Researcher: This site mixes greasy helix side chains, charges of both signs and an exposed strand edge, so a binder must cover nonpolar surface without leaving polar groups unpartnered. The target is a phosphoribosyltransferase from a Candidatus Bathyarchaeota archaeon, and the binder is a nanobody, numbered sequentially along its chain.

Target: MLTSNSGFEVPSWNQVYEILLELAEQIQAEGFKPDMIVGISRGGLLPARVLSDLLEVARITSVGVEFYVGIYETNSEPCLTQQIPLSILDQKVLLVDDVVDTGKSALLIKEYLSRQGVREMRFLTLYYKPWSGIRPDFYSKETSEWIVFPWEVKETLVKLEKNSEKSNESLERAISRLTGSGVSKELVDRLLKSRSKH

Starting nanobody: QVQLVESGGGLVQAGGSLRLSCAASGSLFGVVRMGWYRQAPGKQRELVAAILSNGETNYADSVKGRFTISRDNAKNTVYLQMNSLKPGDTAVYYCNLWEIISIRLRDYWGQGTQVTVSS

In silico complex, binder last:
């Protein structure tokens, strides 16, 4: 055995909602009243929509970021691909993502919002990675584990399949660890059947 | 083009100190983060310390309390003061810089400097 594999963090749909409810309560307790919610596409879209309801903020939009090949790393350099279509001059903005990993996207977007004249901004994620260069103003949990959100189980399976081609761990074993961490075996079977048809 | 040049590496006895510096040259517009990574033989590159343009710092747990990162904004130079060095700190240390130009973040790396801590 050459390495120990990291575990999975597998929040359910209900657990994600409970996290967002608690974060909304924290926002309100601090007296922050955003004029607008901005979701970072894609991971921030669902959390932002839920927070729009919980905070009663109807003005919601998104910002798009894609990663490009850097000089030294594959897909290491983010670029804004969708700017905010609304004026944010003198607005209070809640910026939302699901997790902050390296912090590159968050820092890029924060600098963009600052240049657009935002009055105040706060950054919210569900999870925070300890190696991130950017600390969210609101988050539920710090984790180093691989997070599998309920909206990305299929994408996770695709990644596990690619990783098994490059590692000593078989796809079957990786899936077993995933289902052992809380992903439904029935769901995995349905999703894998869907992929084999393609 | 942008160049990052590390200096200050070398051989030191356990318990000793070294100070690394990294000077950035070339046309830079908006430096938002500078930092140090290290890579020991057979291991993955890992973050050691980073400093944002607003002064906020982040340290790996393994170096907290022993290493201090600082920067000189006027010179676009970042420093790493390494105290109480251990043999486990032996690695190639790489300087890293993030620059934002308009809607794009650029990621630059130095060539690395060797730090060897003898027991």
């Amino acid at each position: 055995m050459l390495t120990s594999n990291s575990g999975f963090e597998v929040p359910s749909w209900n657990q994600v909602y409970e996290i967002l409810l608690e974060l909304a309560e924290q926002i309100q307790a601090e007296g922050f009243k955003p004029d607008m919610i901005v979701g970072i596409s894609r991971g921030g879209l669902l959390p932002a929509r839920v927070l729009s309801d919980l905070l009663e903020v109807a003005r919601i939009t998104s910002v798009g970021v894609e990663f490009y090949v850097g000089i030294y790393e594959t897909n290491s350099e983010p670029c804004l691909t969708q700017q905010i279509p609304l004026s944010i001059l003198d607005q209070k903005v809640l910026l939302v993502d699901d997790v902050v990993d390296t912090g590159k996207s968050a820092l890029l977007i924060k600098e963009y919002l600052s240049r657009q004249g935002v009055r105040e901004m706060r950054f919210l994620t569900l999870y925070y990675k300890p190696w991130s260069g950017i600390r969210p103003d609101f988050y539920s949990k710090e984790t180093s584990e691989w997070i599998v959100f309920p909206w990305e189980v299929k994408e996770t399976l695709v990644k596990l399949e690619k990783n098994s081609e490059k590692s000593n761990e078989s796809l079957e074993r990786a899936i077993s660890r995933l289902t052992g961490s809380g992903v439904s075996k029935e769901l995995v079977d349905r999703l894998l059947k869907s992929r084999s048809k393609h | 083009q942008v160049q990052l040049v590390e200096s200050g590496g070398g051989l030191v006895q356990a318990g000793g100190s070294l100070r690394l510096s990294c000077a950035a040259s070339g046309s830079l517009f908006g430096v938002v983060r500078m930092g140090w990574y290290r890579q020991a033989p057979g291991k993955q590159r890992e973050l050691v310390a980073a400093i944002l343009s607003n002064g906020e710092t982040n340290y790996a747990d393994s170096v907290k309390g022993r290493f201090t990162i600082s920067r000189d904004n006027a010179k676009n130079t970042v420093y790493l003061q390494m105290n109480s060095l251990k043999p486990g700190d032996t690695a190639v240390y790489y300087c890293n810089l993030w620059e934002i130009i308009s809607i794009r973040l650029r990621d630059y790396w130095g060539q690395g400097t060797q730090v060897t801590v003898s027991s």

Modeller: Every structure and every effect on binding here comes from computation, not experiment. Initially, the binder's CDR3 loop pairs its backbone with the target strand at Pro78 and Leu80 and lies against the helix spanning Lys104 to Arg115. CDR1 meets that helix too, while CDR2 reaches the target loop around Ile134.

Researcher: Judge the variant with I100V and D107E, both in CDR3: does binding drop?

Modeller: No, predicted binding climbs, making this the current lead. Val100 still touches the target's Leu108 and Glu111, and its backbone takes over a hydrogen bond to target Arg115 from binder Ser102. The longer Glu107 keeps the salt bridge to target Lys104, though binder Arg106 loses its bridge to target Glu77. Neither substitution can be credited alone.

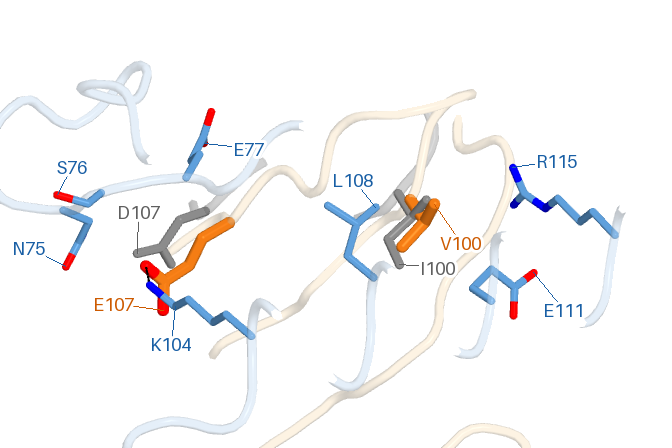
I100V and D107E near target Lys104, Leu108 and Arg115, with old side chains gray, new ones orange and target residues blue. The close-ups each come from a single predicted structure, whose polar contacts are dashed; the text counts only contacts that most of the models share.

Researcher: Would I103V with R104G be worth keeping?

Modeller: No, predicted binding declines sharply. Val103 still pairs with the backbone of target Leu80 but loses Cys79. Glycine at binder 104 gives up arginine's salt bridge to target Glu77, and may also loosen the loop.

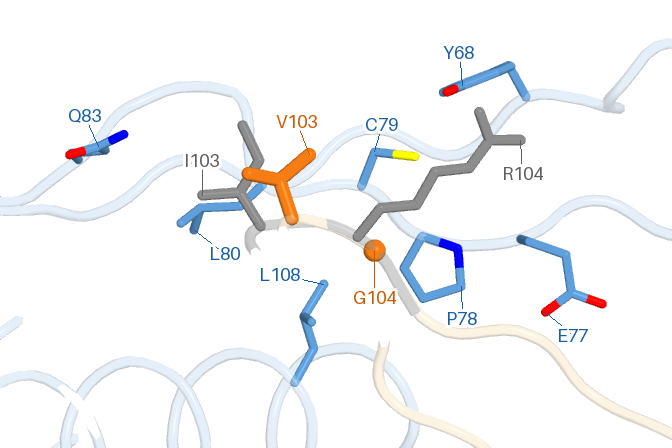
I103V and R104G beside target Glu77, Cys79 and Leu80.

Researcher: Is G30D in CDR1 with L52W in CDR2 an improvement or a regression?

Modeller: A large predicted regression. Asp30, replacing a glycine that grazed target Arg115, forms a salt bridge there but sits near the like-charged Glu111. Trp52 presses against target Leu107, Gly133 and Ile134, which leucine only brushed, while binder Asn58 and Val100 lose hydrogen bonds. Repulsion or crowding could outweigh the added contact.

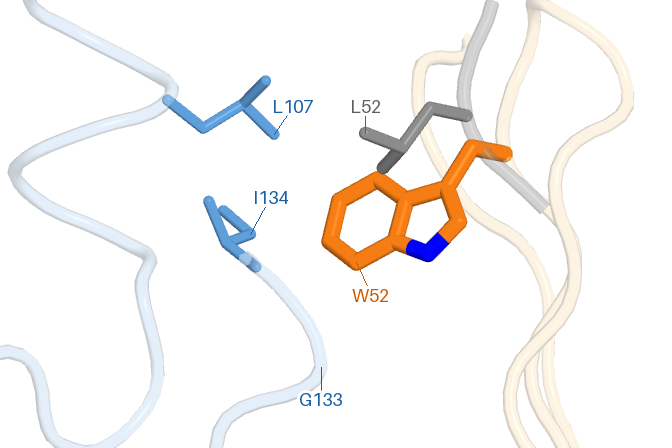
L52W beside target Leu107, Gly133 and Ile134.

Researcher: Does I103G with E107D improve complementarity?

Modeller: No, computed binding is far worse. Gly103 keeps the backbone pairing but has no side chain to cover target Cys79 and Leu80. Asp107 still bridges to target Lys104 but loses the backbone bond to Glu77. Strand pairing alone seems insufficient.

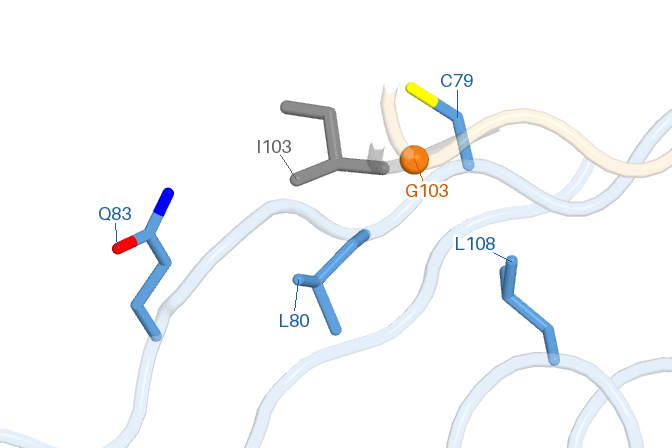
I103G beside target Cys79 and Leu80.

Researcher: Tell me whether S102G with I103L affects binding.

Modeller: It seems to: predicted binding improves, and this becomes the current lead. Gly102 bonds through its backbone to target Arg115, which serine only grazed. Leu103 stays paired with target Leu80 and shifts its side-chain contacts to Gln83 and Tyr112, perhaps because leucine branches farther from the backbone. Binder Arg106 also regains its bridge to target Glu77.

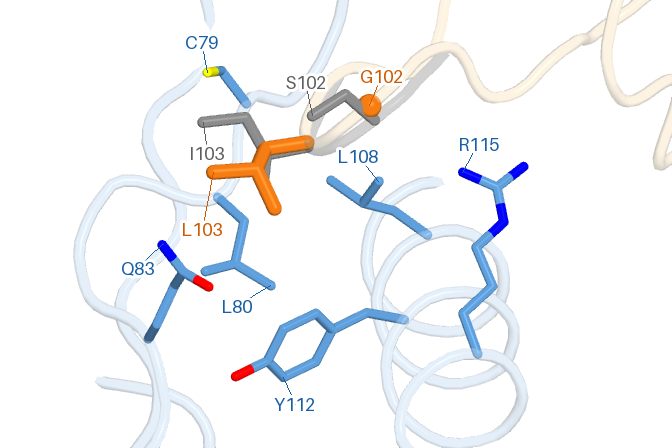
S102G and I103L near target Leu80, Gln83, Tyr112 and Arg115.

Researcher: Does R104H with R106D weaken or strengthen the grip?

Modeller: It is predicted to weaken it greatly, and no reliable bound arrangement emerges. Both binder arginines formed salt bridges with target Glu77. Replacing them with a mostly neutral histidine and an acid plausibly turns attraction into repulsion.

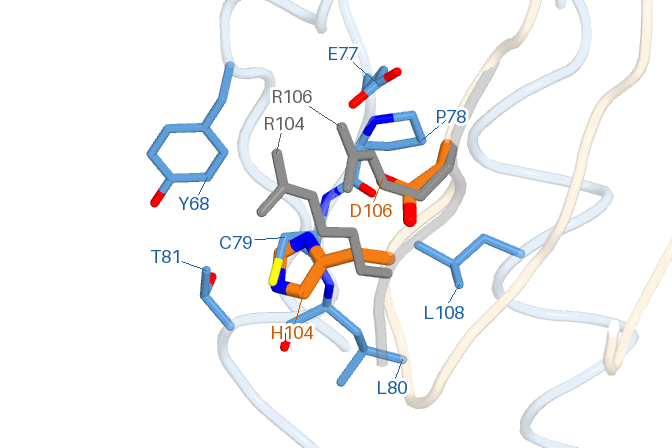
R104H and R106D laid onto the earlier design's pose, near target Glu77 and Cys79.

Researcher: Judge L103E with L105F: does binding drop?

Modeller: Yes, steeply in the prediction, which cannot place the binder with confidence. The original leucines paired with the target strand, Leu103 touching target Tyr112 and Leu105 touching Pro78, Lys104 and Leu108. A charge and a bulky ring may both fit these spaces poorly.

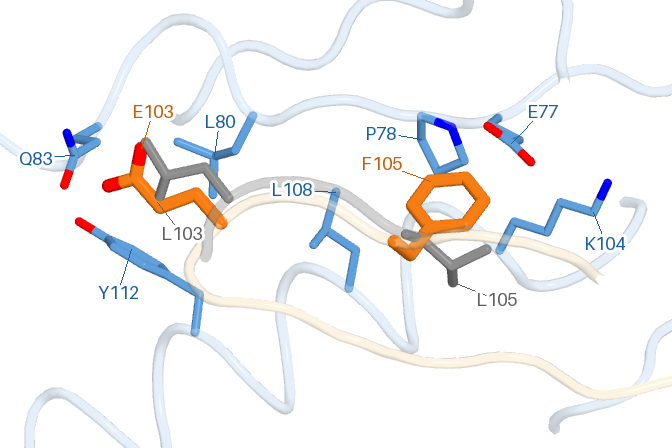
L103E and L105F laid onto the earlier design's pose, near target Pro78, Leu80 and Tyr112.

Researcher: Would R33A in CDR1 with V100Y be worth adopting?

Modeller: No, predicted binding declines. Ala33 touches target Leu107, as arginine did. Tyr100 adds contact with target Tyr112 but loses valine's backbone bond to Arg115, and binder Arg104 trades its Glu77 bridge for a hydrogen bond to target Tyr68. The ring may be nudging the loop aside.

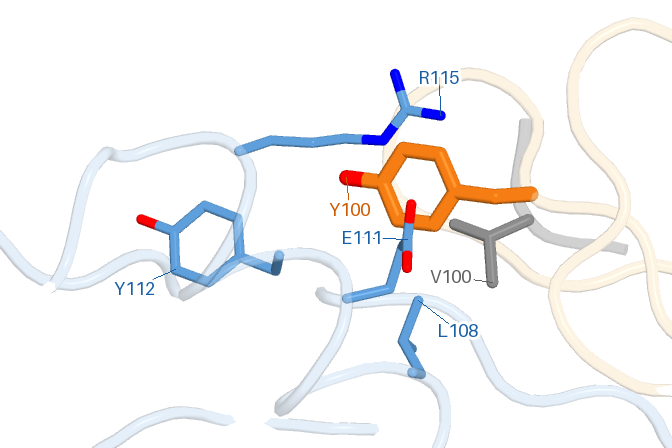
V100Y beside target Leu108, Glu111, Tyr112 and Arg115.

Researcher: Is V100Q with R104N an improvement or a regression on the current lead?

Modeller: A large computed regression, with no dependable pose to inspect. Val100 offered a compact nonpolar surface to target Leu108, and binder Arg104 a positive charge to target Glu77. Neutral polar amides presumably replace neither.

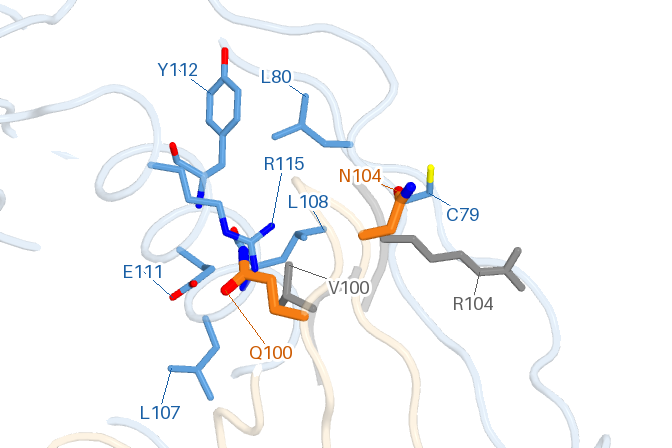
V100Q and R104N laid onto the earlier design's pose, near target Cys79, Leu108 and Arg115.

Researcher: Does L103N with E107D improve complementarity?

Modeller: No, modelled binding worsens. Asn103 stays paired with target Leu80 but loses Gln83 and Tyr112. Asp107 preserves glutamate's bonds to target Asn75, Glu77 and Lys104, so the contacts point more toward the missing leucine, without isolating it.

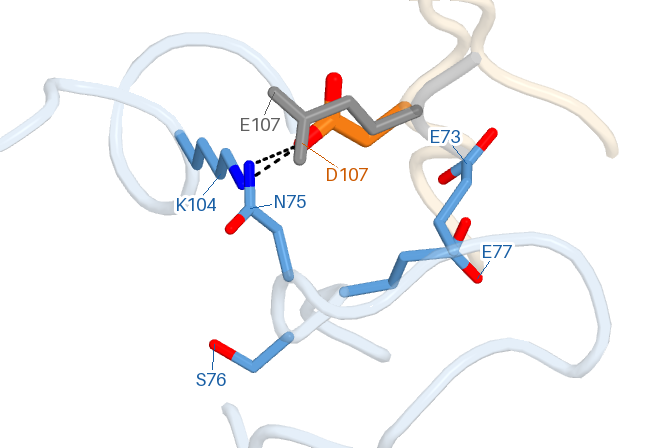
E107D near target Asn75, Glu77 and Lys104.

Researcher: Tell me whether V100L with R104I affects binding.

Modeller: It seems to: predicted binding weakens greatly. Leu100 loses valine's contact with target Leu108 and its backbone bond to Arg115. Ile104 rests against target Tyr68 and Cys79 but cannot bridge to Glu77. Nonpolar character apparently does not make up for altered shape and lost charge.

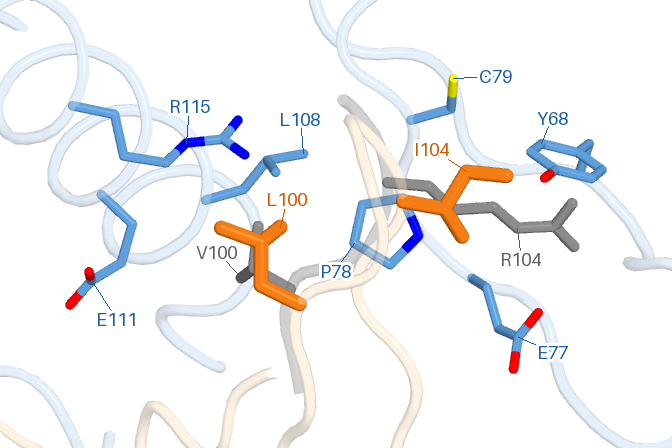
V100L and R104I near target Tyr68, Glu77, Cys79 and Arg115.

Researcher: Does W98D with E99Q, in CDR3, weaken or strengthen the grip?

Modeller: It strengthens the predicted grip, and this becomes the current lead. Trp98 lay against target Gly103, Lys104 and Leu107, whereas Asp98 forms a salt bridge with that lysine. Binder Arg33 gains hydrogen bonds to the backbone of target Thr102 and Ser132, perhaps using vacated space, though it also nears the positive Lys104. Binder position 99 has no lasting target contact either way, but an indirect contribution remains possible.

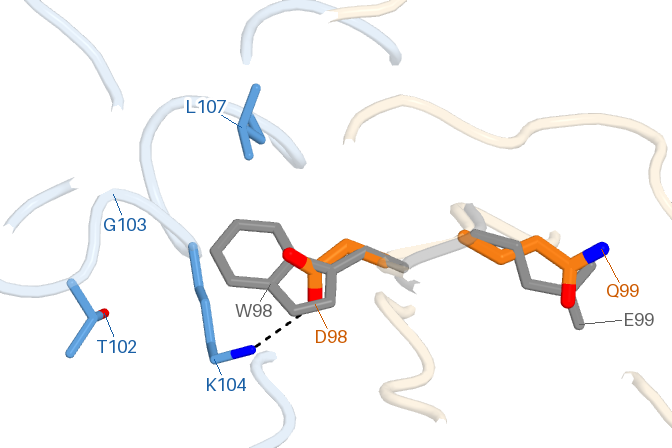
W98D and E99Q near target Thr102, Gly103, Lys104 and Leu107.

Researcher: Judge V32D in CDR1 with L52F: does binding drop?

Modeller: Yes, predicted binding falls a long way. Val32 lay against target Leu107 and Glu111; Asp32 loses that fit and puts a negative charge beside the glutamate. Phe52 meets target Leu107 instead of Ile134, and binder Arg33 loses its bonds to target Thr102 and Ser132.

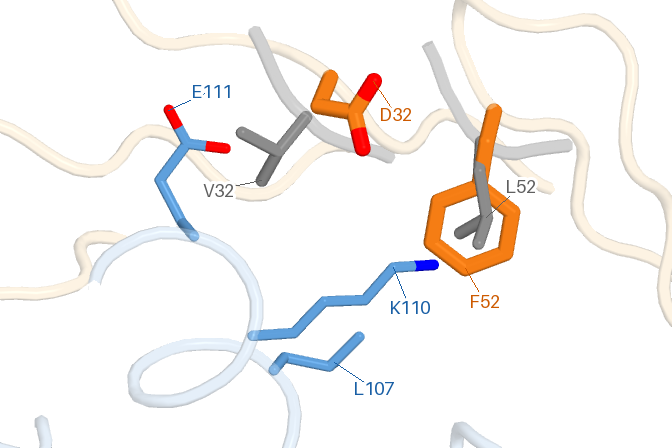
V32D and L52F near target Leu107 and Glu111, with the old binder laid onto the new pose.

Researcher: Would L105F with Y108W be worth keeping?

Modeller: No, computed binding declines. Phe105 keeps leucine's contacts and adds target Leu107 and Leu108, but binder Asp98 loses its bridge to target Lys104, perhaps through crowding. Binder Trp108 also fails to hold tyrosine's contact with target Ile71.

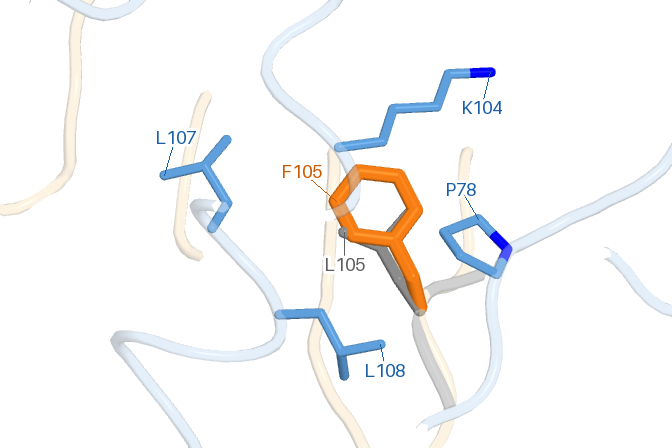
L105F among target Pro78, Lys104, Leu107 and Leu108.

Researcher: Is N58L in CDR2 with L105W an improvement or a regression?

Modeller: A severe predicted regression, leaving the binder's placement uncertain. Asn58 sat against target Gly133 and Ile134, and Leu105 between target Pro78 and Lys104. Tryptophan may be too large there, consistent with the phenylalanine variants, though Leu58 could share responsibility.

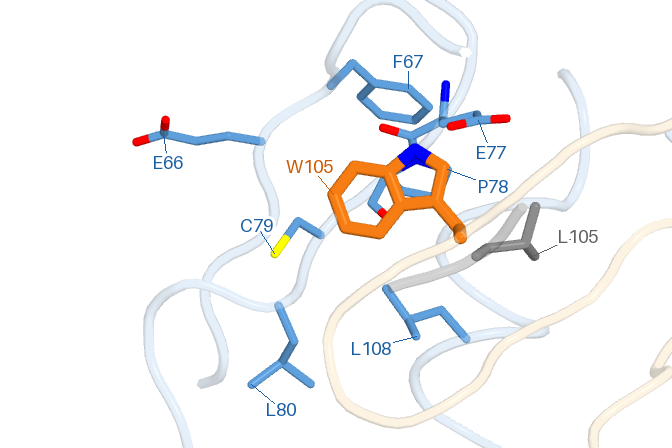
L105W laid onto the earlier design's pose, near target Pro78, Leu80 and Leu108.

Researcher: Does V100S with I101P improve complementarity?

Modeller: No, predicted binding is much worse, and the pose shifts. Both new residues bond through their backbones to target Arg115, which Ile101 only skimmed. But Ser100 loses valine's contacts with target Leu108 and Glu111, and proline may constrain the loop unfavorably.

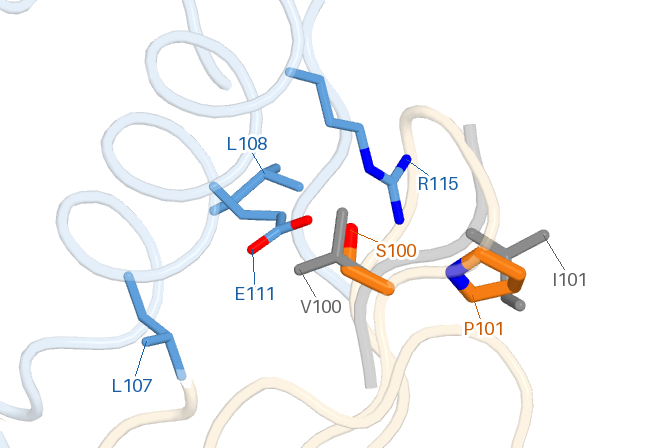
V100S and I101P near target Leu108, Glu111 and Arg115.

Researcher: Tell me whether E56L in CDR2 with L103G affects binding.

Modeller: It seems to: modelled binding weakens sharply, and the binder sits differently. Gly103 loses both the pairing with target Leu80 and the contacts with Gln83 and Tyr112, suggesting that leucine helped anchor the loop. Binder position 56, once at the fringe of target Arg135, now meets Pro85 and Leu86.

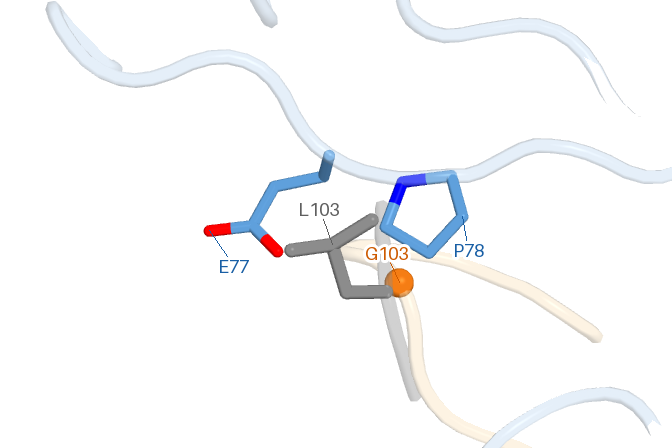
L103G near target Glu77 and Pro78, with the old binder laid onto the new pose.

Researcher: Which design comes out best overall?

Modeller: The one carrying W98D, E99Q, I100V, S102G, I103L and D107E. Its predicted binding is far better than the starting design's, and its interface is modelled with confidence.

Final nanobody: QVQLVESGGGLVQAGGSLRLSCAASGSLFGVVRMGWYRQAPGKQRELVAAILSNGETNYADSVKGRFTISRDNAKNTVYLQMNSLKPGDTAVYYCNLDQVIGLRLREYWGQGTQVTVSS

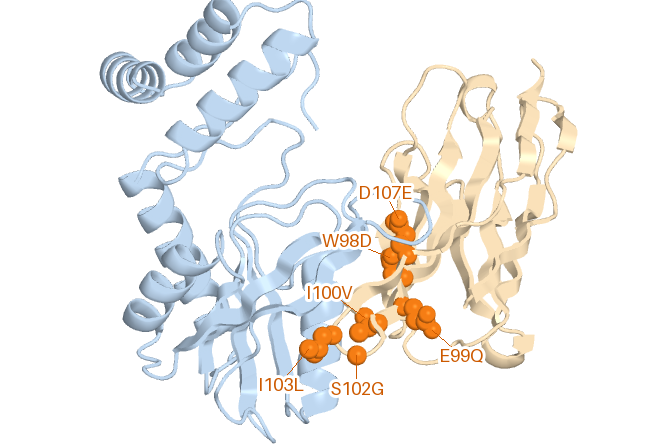
The final complex, with the target pale blue, the binder pale orange and side chains that differ from the start as orange spheres.

Researcher: What does this target want from a binder?

Modeller: The predictions favor a CDR3 that pairs with the target strand through binder positions 103 and 105, with leucine at both, and a compact valine at 100 against the helix. They favor binder acids at 98 and 107 for target Lys104, and arginines at 104 and 106 near target Glu77, although only Arg106 makes that bridge in the final design. Around this core, binder Gly102 allows a flexible turn, Val32 and Leu52 supply modest nonpolar contacts, Arg33 bonds to target backbone, and Tyr108 and Trp109 meet target Ile71 and Tyr72.

Because substitutions came in pairs, each preference is an inference. Still, the predictions disfavor binder acids near target Glu77 or Glu111, aromatic rings at binder 52, 100 or 105, glycine or polar residues at 103, and replacing Arg104. Well-sized side chains and matched charges appear to matter more than extra contact.